# Fitting a minibinder to a bacterial oxidase domain

A binding site that mixes exposed strand backbone, hydrophobic side chains and charges of both signs poses an awkward chemical problem. A partner has to cover the greasy parts while compensating each polar group for the water it displaces. Here the site belonged to a bacterial pyridoxamine 5'-phosphate oxidase N-terminal domain-containing protein, and the partner was a 70-residue minibinder. None of these binders was made or tested, so every structure and outcome is a computed prediction.

The target, possibly one domain of the full protein: MPKDILEFIQQNPICTFATTETDQPHVRAFLSNIINNKIYFTSSTYKNVGKQILQNPKVELCYLNSDFSKMLRITTTIIVVDDKKIKQDFIDEREYLKDFLADDPSFLLLTLSHSKARFWSLGNNMKESEIKEVLF

The starting binder: EERIPAPDFQDVVLAIEARHPHDFGDEFLHFAFIGDTYVLVFENPRGNTTTFVYDARTGRLRRRRRRRRR

Co-folded model of the target and the binder:
């Protein structure tokens, strides 16, 4: 993940997270977790967002800075992490996850793949075709 | 009630993270800014909530957890 994208997410870790259910978009706010230059999210099969991701892993994220002068938009495909050690380390570090086991089939640890990222600011208004996309 | 932008919402999130590393939740449910007090609510994968009440004037932080009502 490029340094400018990493730094923006570190400064603004809460994003809007868009999923689809068939042809119906859904949005909520997620906390980003950065470990070893990768972005992670947690969810479960109990939640509609978890079910939606499992049916269609194509999602979009939008990060806004505090004064809303800059956005980072990421189009990506979500991967469900199956590595039990990574899942267990994630659970062990987070008090709000302490009641899960790494092999609980309802627990979802999620990361990104095939990501396309772009920044937008007021200087880019009406210049959408000139905005550079970064792949990671 | 004030209509000025909340100062540095993401900085409040980062300040709470510094005090309680990895202690939020996966979904962000609610934000309120009342006087000098920030209220942030997160949800875990089972619907249990964590509420942070942060006093931006003093830096005092309180945390409360609740199990899902459903």
């Amino acid at each position: 993940m490029p340094k400018d994208i990493l730094e923006f997410i570190q400064q603004n870790p809460i994003c809007t997270f868009a999923t689809t259910e068939t042809d119906q978009p859904h949005v909520r706010a997620f906390l980003s977790n950065i470990i070893n230059n990768k972005i992670y999210f947690t969810s479960s099969t109990y939640k509609n967002v978890g079910k939606q991701i499992l049916q269609n892993p194509k999602v979009e994220l939008c990060y806004l800075n505090s004064d809303f002068s800059k956005m980072l938009r990421i189009t990506t495909t979500i991967i469900v992490v199956d590595d039990k050690k990574i899942k267990q380390d994630f659970i062990d570090e987070r008090e709000y996850l302490k009641d899960f086991l790494a092999d609980d089939p309802s627990f979802l640890l999620l990361t990104l793949s095939h990501s396309k990222a772009r920044f937008w600011s007021l200087g880019n208004n009406m210049k959408e075709s000139e905005i550079k996309e970064v792949l990671f | 009630e004030e209509r000025i932008p909340a100062p540095d919402f993401q900085d409040v999130v980062l300040a709470i993270e510094a005090r309680h590393p990895h202690d939020f939740g996966d979904e962000f449910l609610h934000f309120a800014f009342i006087g000098d007090t920030y209220v942030l609510v997160f949800e875990n994968p089972r619907g249990n909530t964590t509420t942070f009440v942060y006093d931006a004037r003093t830096g005092r932080l309180r945390r409360r957890r609740r199990r899902r009502r459903r």

In the starting model, the binder's first helix lay against target P13 and I14, while binder D26 and F28 paired their backbones with target L31 and A29. Binder P45 nestled against target L97 and F100, and acidic binder residues gathered around target K47. A script chose the changes, and each candidate was compared with its parent sequence, the best design up to that point.

1. Variant F9L+N44K, modelled against the target, showed a loss in affinity. In the parent, binder F9 rested on target I14, and N44 in the second strand hydrogen-bonded with target K47 and the Y96 backbone. The candidate could not be placed reliably, so its contacts were unknown. Leucine may have covered I14 less well, or the new lysine may have repelled K47. The parent sequence stayed.

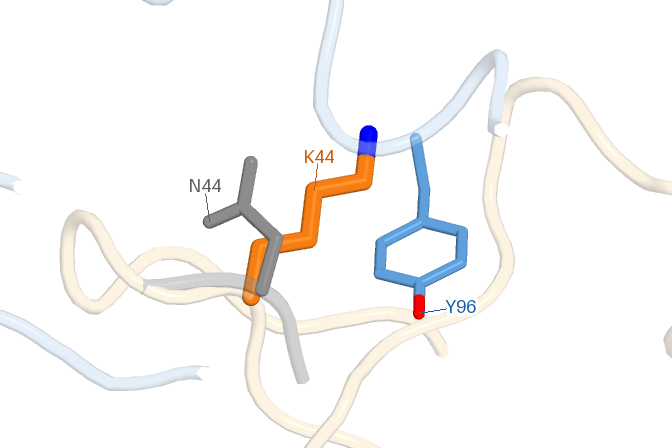
Binder change N44K beside target Y96, with the old side chain in gray, the new one in orange and the target in blue. Each close-up shows one of several predicted models, with close polar atoms joined by dashes; a bond that most other predictions lack is treated as absent in the text.

2. If I had to sum up the prediction for Q10N+F28L in a word, it'd be better. Binder Q10 had hydrogen-bonded to the backbone of target L64. The shorter asparagine bonded to target N12 and S66 instead, which suggested a good fit to these polar loop residues. Binder L28 kept the backbone pairing with target A29 and the packing on I14, so neither required an aromatic ring. Both changes were carried forward, with their separate contributions unresolved.

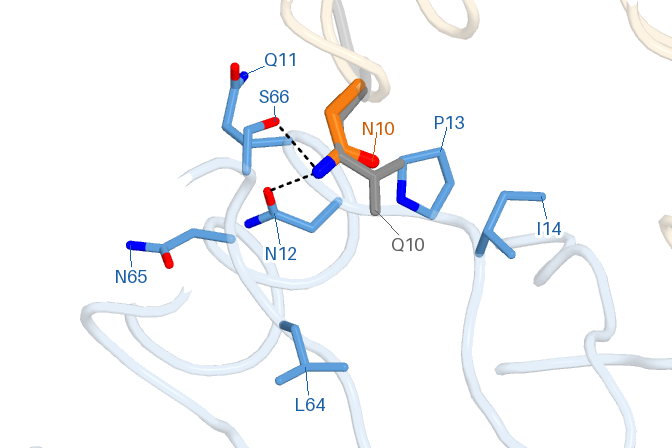
Binder change Q10N among target N12, L64, S66 and their neighbors.

3. H22D+E27D, compared with the parent sequence, was predicted to reduce affinity sharply. Binder H22 had leaned on target R94 from a loop, while E27 in the first strand lay against target R28 and F30 and formed a salt bridge with K47. No dependable binding arrangement emerged. Aspartate offers less packing surface than either original residue, which may have mattered at either site. The pair was discarded.

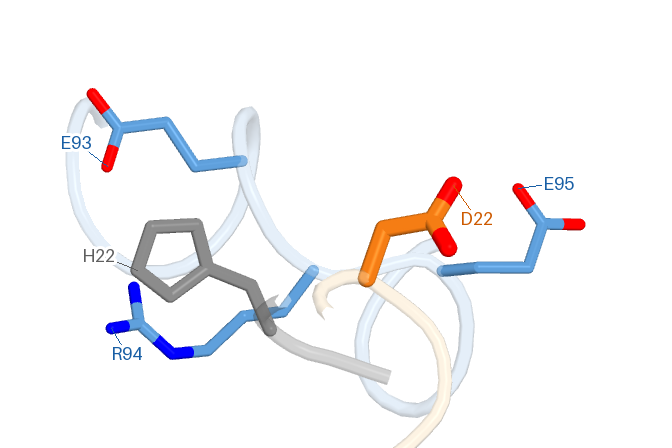
Binder change H22D near target E93, R94 and E95.

4. Variant R46Q+R67I showed essentially no change in computed affinity. In the binder's loop, Q46 still lay against target F100 but lost arginine's salt bridge to D104 and hydrogen bond to the D99 backbone. Near the binder's tail, I67 gave up a salt bridge with target D99. These charge pairs seemed dispensable, as is common where water competes for them. The parent was retained.

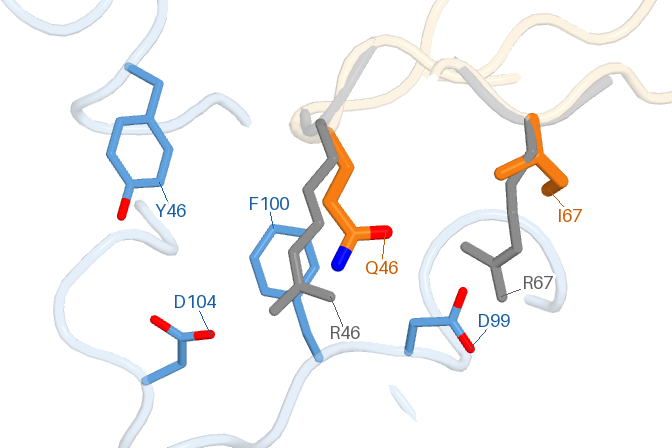
Binder changes R46Q+R67I with target Y46, D99, F100 and D104.

5. In a word, the prediction for D8Y+L14N was neutral. Binder Y8 stayed against target S66 without the aspartate's hydrogen bond. On the helix, N14 only grazed target Q10, Q11 and P13, where leucine had packed on the latter two. The salt bridge from binder E27 to target K47 also disappeared. Either these contacts contributed little or the changes offset each other, and neither change was kept.

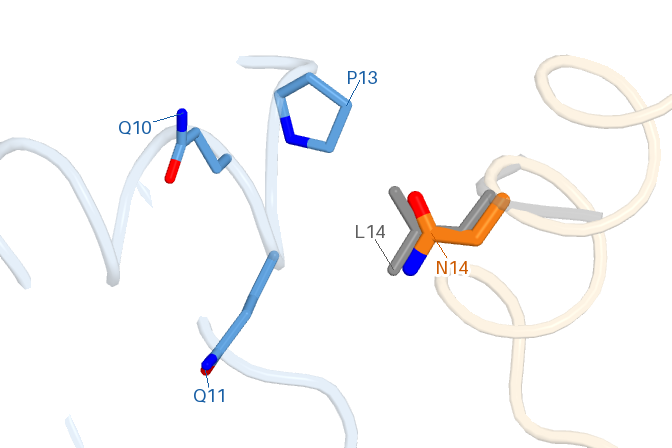
Binder change L14N beside target Q10, Q11 and P13.

6. G25L+E27Y was predicted to weaken binding greatly relative to the parent. Binder G25 had sat in a loop just brushing target L31 and Y96, close to where E27 met target R28, F30 and K47. The candidate had no trustworthy placement and was dropped. Leucine may have crowded the loop, or the bulky, uncharged tyrosine may have fitted poorly where glutamate had lain.

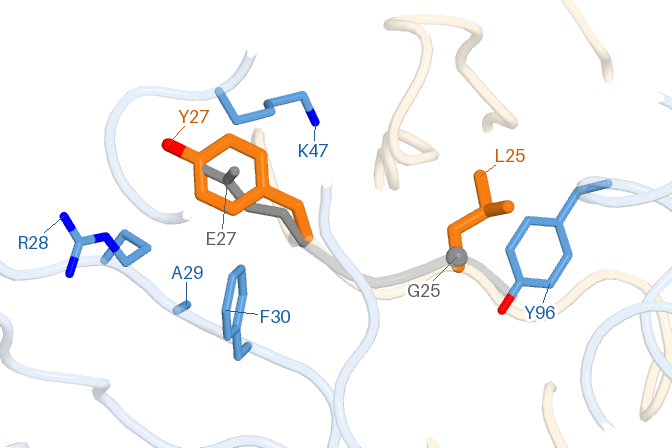
Binder changes G25L+E27Y with target R28, F30, K47 and Y96.

7. Variant N10S+D26H, modelled against the target, suffered a large loss in affinity. Binder N10 had hydrogen-bonded to target N12 and S66, and D26 had combined backbone pairing to target L31 with packing on T42 and a salt bridge to K47. The new contacts could not be resolved. Serine may have been too short for its partners, while histidine replaced a compact negative charge with a larger ring. The parent stood.

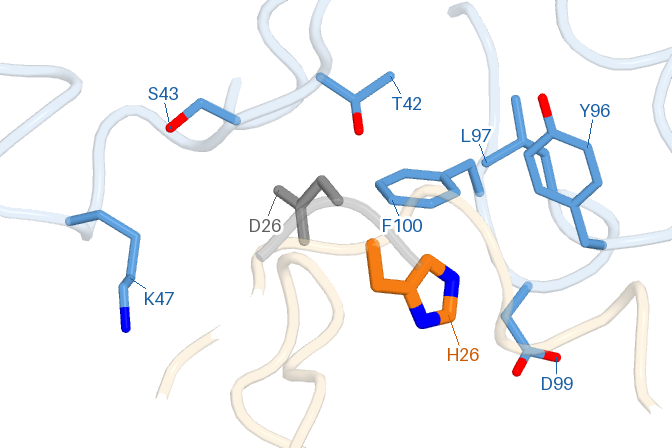
Binder change D26H near target T42, S43, K47 and Y96.

8. My short verdict on the prediction for D26T+R46P would be much worse. Threonine removed the charge with which binder D26 met target K47, and proline removed the side chain with which R46 reached target D99, F100 and D104. No convincing complex formed in the model. Since glutamine had been tolerated at binder position 46, losing that charge was an unlikely explanation. Proline's backbone constraint or the loss of D26 seemed more plausible, and neither change was adopted.

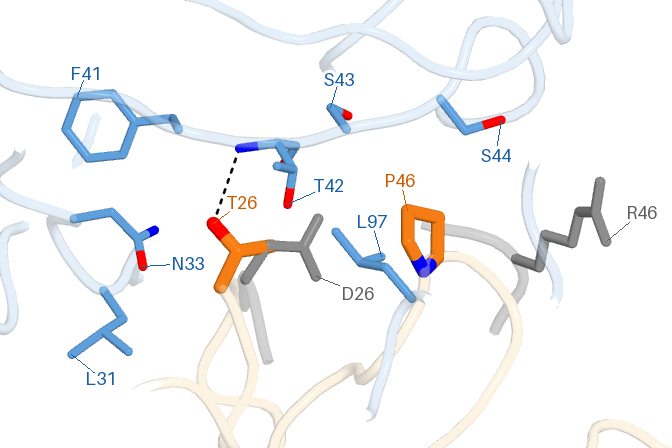
Binder changes D26T+R46P with target L31, N33, T42, S44 and nearby residues.

9. F42V+P45L, compared with the parent sequence, was expected to cut affinity substantially. In the binder's second strand, V42 no longer reached target I14. Binder L45 kept proline's contacts with target T42, S43, S44, L97, F100 and F107 and even added Y96, but neighboring binder N44 lost its hydrogen bond to the Y96 backbone. The cost may have come from uncovering I14 or from losing proline's hold on the loop's shape. The candidate was set aside.

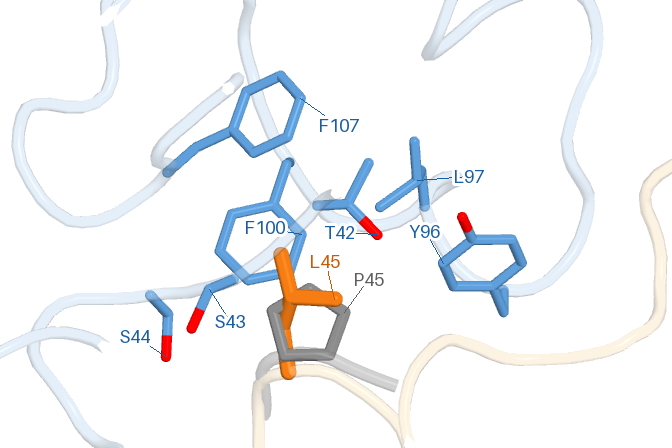
Binder change P45L among target S44, Y96, L97, F100 and F107.

10. Variant F9K gave a loss in predicted affinity and was rejected. Phenylalanine on the binder's helix had covered target I14, whereas lysine left it and only skimmed target F68. As a lone change, this pointed directly to position 9. A flexible, charged chain was probably a poor substitute for a broad hydrophobic ring, a reading also compatible with the setback that included the smaller leucine.

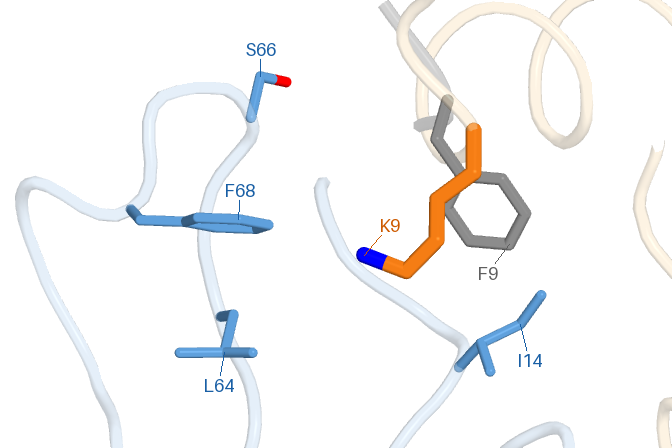
Binder change F9K with target I14, L64, S66 and F68.

11. If one word had to describe the computed result for D8E, it'd be better. Just before the binder's helix, aspartate had packed against target S66 and hydrogen-bonded to it. The longer glutamate made only glancing contact, and binder E27 lost its salt bridge to target K47. The contacts did not explain the gain. D8E joined the parent sequence.

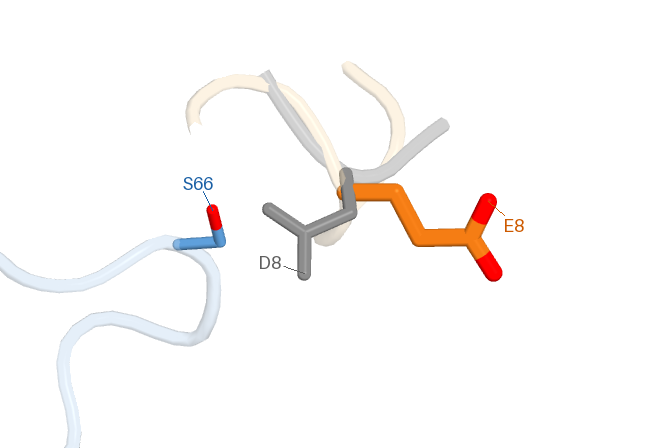
Binder change D8E next to target S66.

12. D26G was predicted to reduce affinity relative to the new parent. Glycine preserved the backbone pairing with target L31 but had no side chain to pack on T42 or pair with K47. Binder E43 and N44 also lost contacts with K47, although E27 regained its salt bridge and H22 shifted from target R94 to the E93 and E95 backbones. The aspartate side chain therefore appeared to matter beyond the backbone bond, and it stayed.

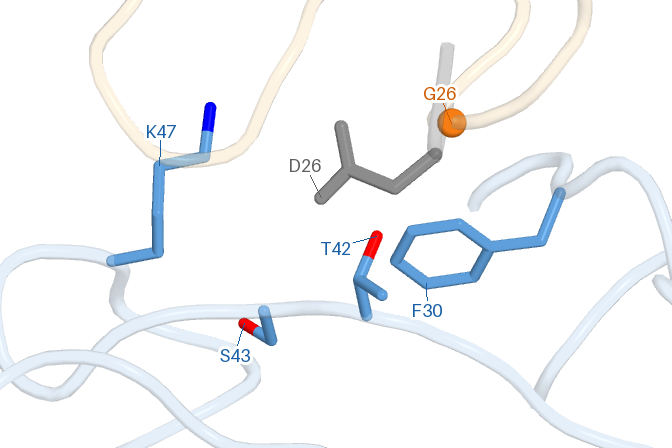
Binder change D26G near target F30, T42, S43 and K47.

13. Variant A32S, modelled against the target, showed no real change in affinity. This position in the binder's first strand made no lasting contact with the target as either alanine or serine. The added hydroxyl presumably had nothing to engage across the interface, and the change was not carried forward.

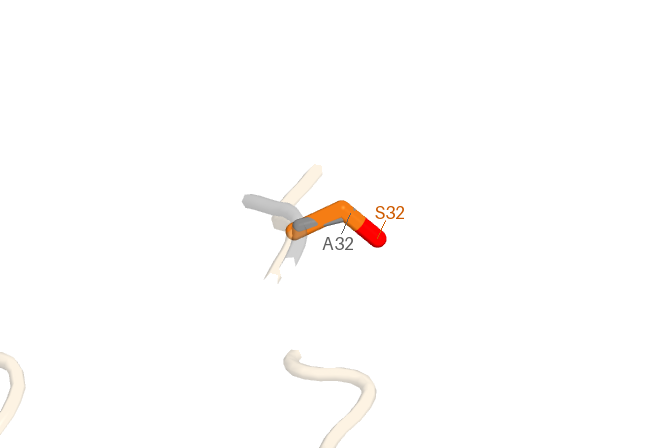
Binder change A32S, with no target residue close enough to be drawn.

14. The prediction for H22R, in a word, was worse. Arginine kept histidine's packing on target R94 and gained a salt bridge to target E93, but it also brought a positive charge close to R94. Binder D23 approached the like-charged target E95, D26 traded its bridge to target K47 for a hydrogen bond to T42, and L28 came away from target I14. Repulsion may have outweighed the new attraction. Histidine was retained.

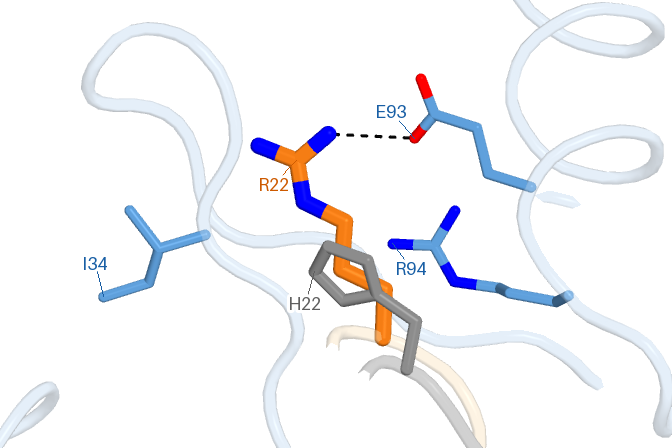
Binder change H22R with target I34, E93 and R94.

15. D23Y+P45D, set against the parent, was predicted to lower affinity drastically. Binder D23 had made only faint contact with target E95 and Y96, whereas P45 had been tucked against target L97, F100 and F107. The candidate's position was too uncertain to read contacts from. Burying a carboxylate among hydrophobic side chains is costly, so P45D was my main suspect, though the tyrosine could not be cleared. Both were discarded.

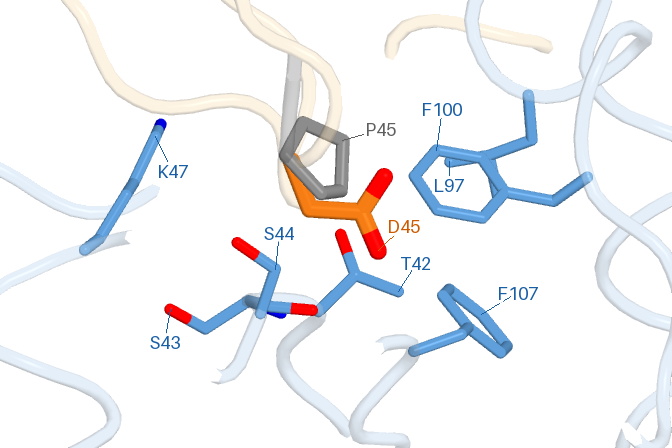
Binder change P45D, laid onto the earlier design's pose, among target S44, K47, L97, F100 and F107.

16. Variant E17Q+F24I produced a gain in computed affinity. On the binder's helix, Q17 lightly brushed target P13 and L31, where glutamate had made no stable contact, and I24 took over phenylalanine's packing on L31. Nearby, the binder's H22 backbone hydrogen-bonded to target R94, and binder D23 bonded to the target E95 backbone. Some contacts lapsed, including that of binder L28 with target I14. A neutral amide may have suited the nonpolar surface, or the smaller isoleucine may have let the loop settle. Both entered the parent sequence.

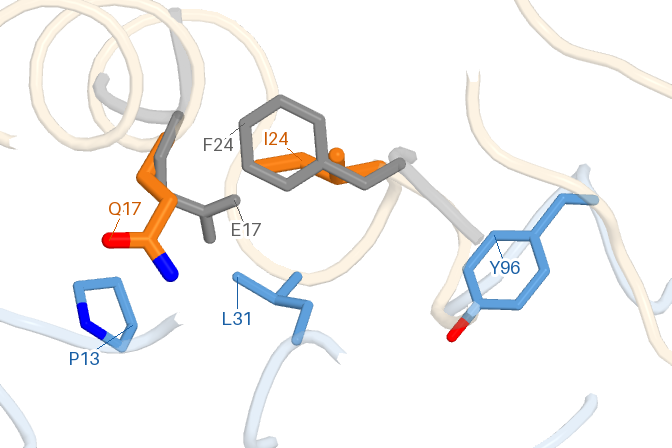
Binder changes E17Q+F24I beside target P13, L31 and Y96.

17. Summed up briefly, the prediction for E27D+R46A was far worse. Binder D27 kept its contact with target F30 and its bridge to K47 but no longer packed on R28. Binder A46 still touched target F100 but lost the bridge to D104, and more distant hydrogen bonds to target S66 and R94 lapsed. E27D had now appeared in two large setbacks, hinting that side-chain length mattered there, although it was never tried alone. The parent remained.

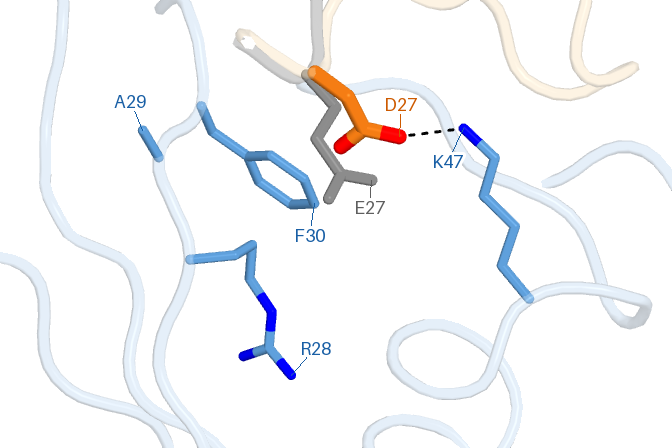
Binder change E27D with target R28, A29, F30 and K47.

18. G25W+R63K, compared with the parent sequence, was predicted to reduce affinity. Despite its size, binder W25 scarcely met target L31, and K63 in the fourth strand lost arginine's salt bridge to target E95. Binder D23 let go of target R94 and E95 as H22 switched backbone partners. The large ring may have disturbed the loop, or the missing bridge may have been responsible. Neither change was kept.

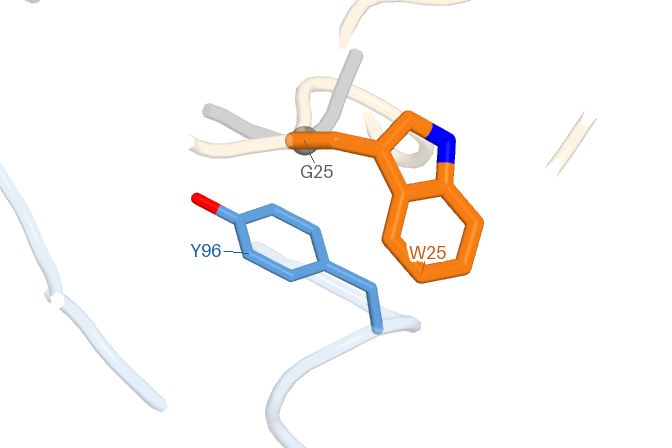
Binder change G25W next to target Y96.

19. Variant G25P+N44D, modelled against the target, showed a gain in affinity. Binder P25 packed against target Y96, which glycine had merely brushed, and the binder's I24 backbone gained a hydrogen bond to that tyrosine. Binder D44 also rested on Y96, replacing asparagine's hydrogen bond to its backbone, while binder F42 slipped off target I14. Proline may have steadied the loop in a way leucine and tryptophan could not, and aspartate may have suited the neighborhood of target K47 better than lysine had. The changes were kept together and shared the credit.

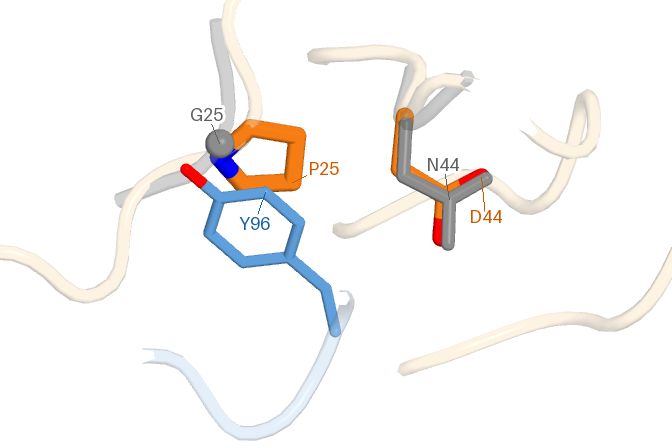
Binder changes G25P+N44D around target Y96.

That candidate was the best overall. It carried D8E+Q10N+E17Q+F24I+G25P+F28L+N44D and was predicted to bind far better than the starting design, with a confidently modelled interface.

The final binder: EERIPAPEFNDVVLAIQARHPHDIPDELLHFAFIGDTYVLVFEDPRGNTTTFVYDARTGRLRRRRRRRRR

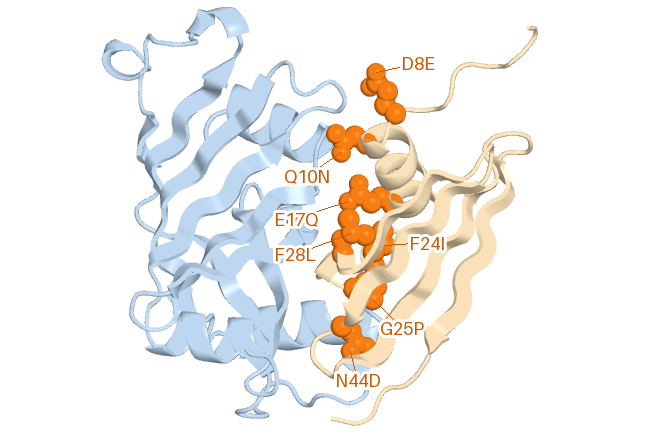
The whole final complex, with the target in pale blue, the binder in pale orange and side chains that differ from the start as orange spheres.

At the center of the interface, the predictions favored backbone pairing from binder positions 26 and 28 to target L31 and A29. Aspartate was preferred at 26, where it ended up hydrogen-bonded to target N33 and T42. Beside it, glutamate at 27 reached target R28, F30 and K47. On the binder's helix, the favored residues were phenylalanine at 9 over target I14 and asparagine at 10 between target N12 and S66, with glutamate just before them at 8.

In and around the binder's loops, the predictions favored histidine at 22 against target R94, isoleucine at 24 on target L31, proline at 25 and aspartate at 44 against target Y96, and proline at 45 beside target L97 and F100. Single changes supported the preferences at 8, 9, 22 and 26, while the others rested on paired changes and were less certain.

The predictions argued against lysine at binder position 9, arginine at 22 and removing the side chain at 26. More tentatively, they disfavored bulk at 25, a shorter or aromatic residue at 27, and leucine or a negative charge at 45. Salt bridges alone were a poor guide to predicted affinity, and the favored designs combined backbone pairing with covered hydrophobic patches and closely fitting loops.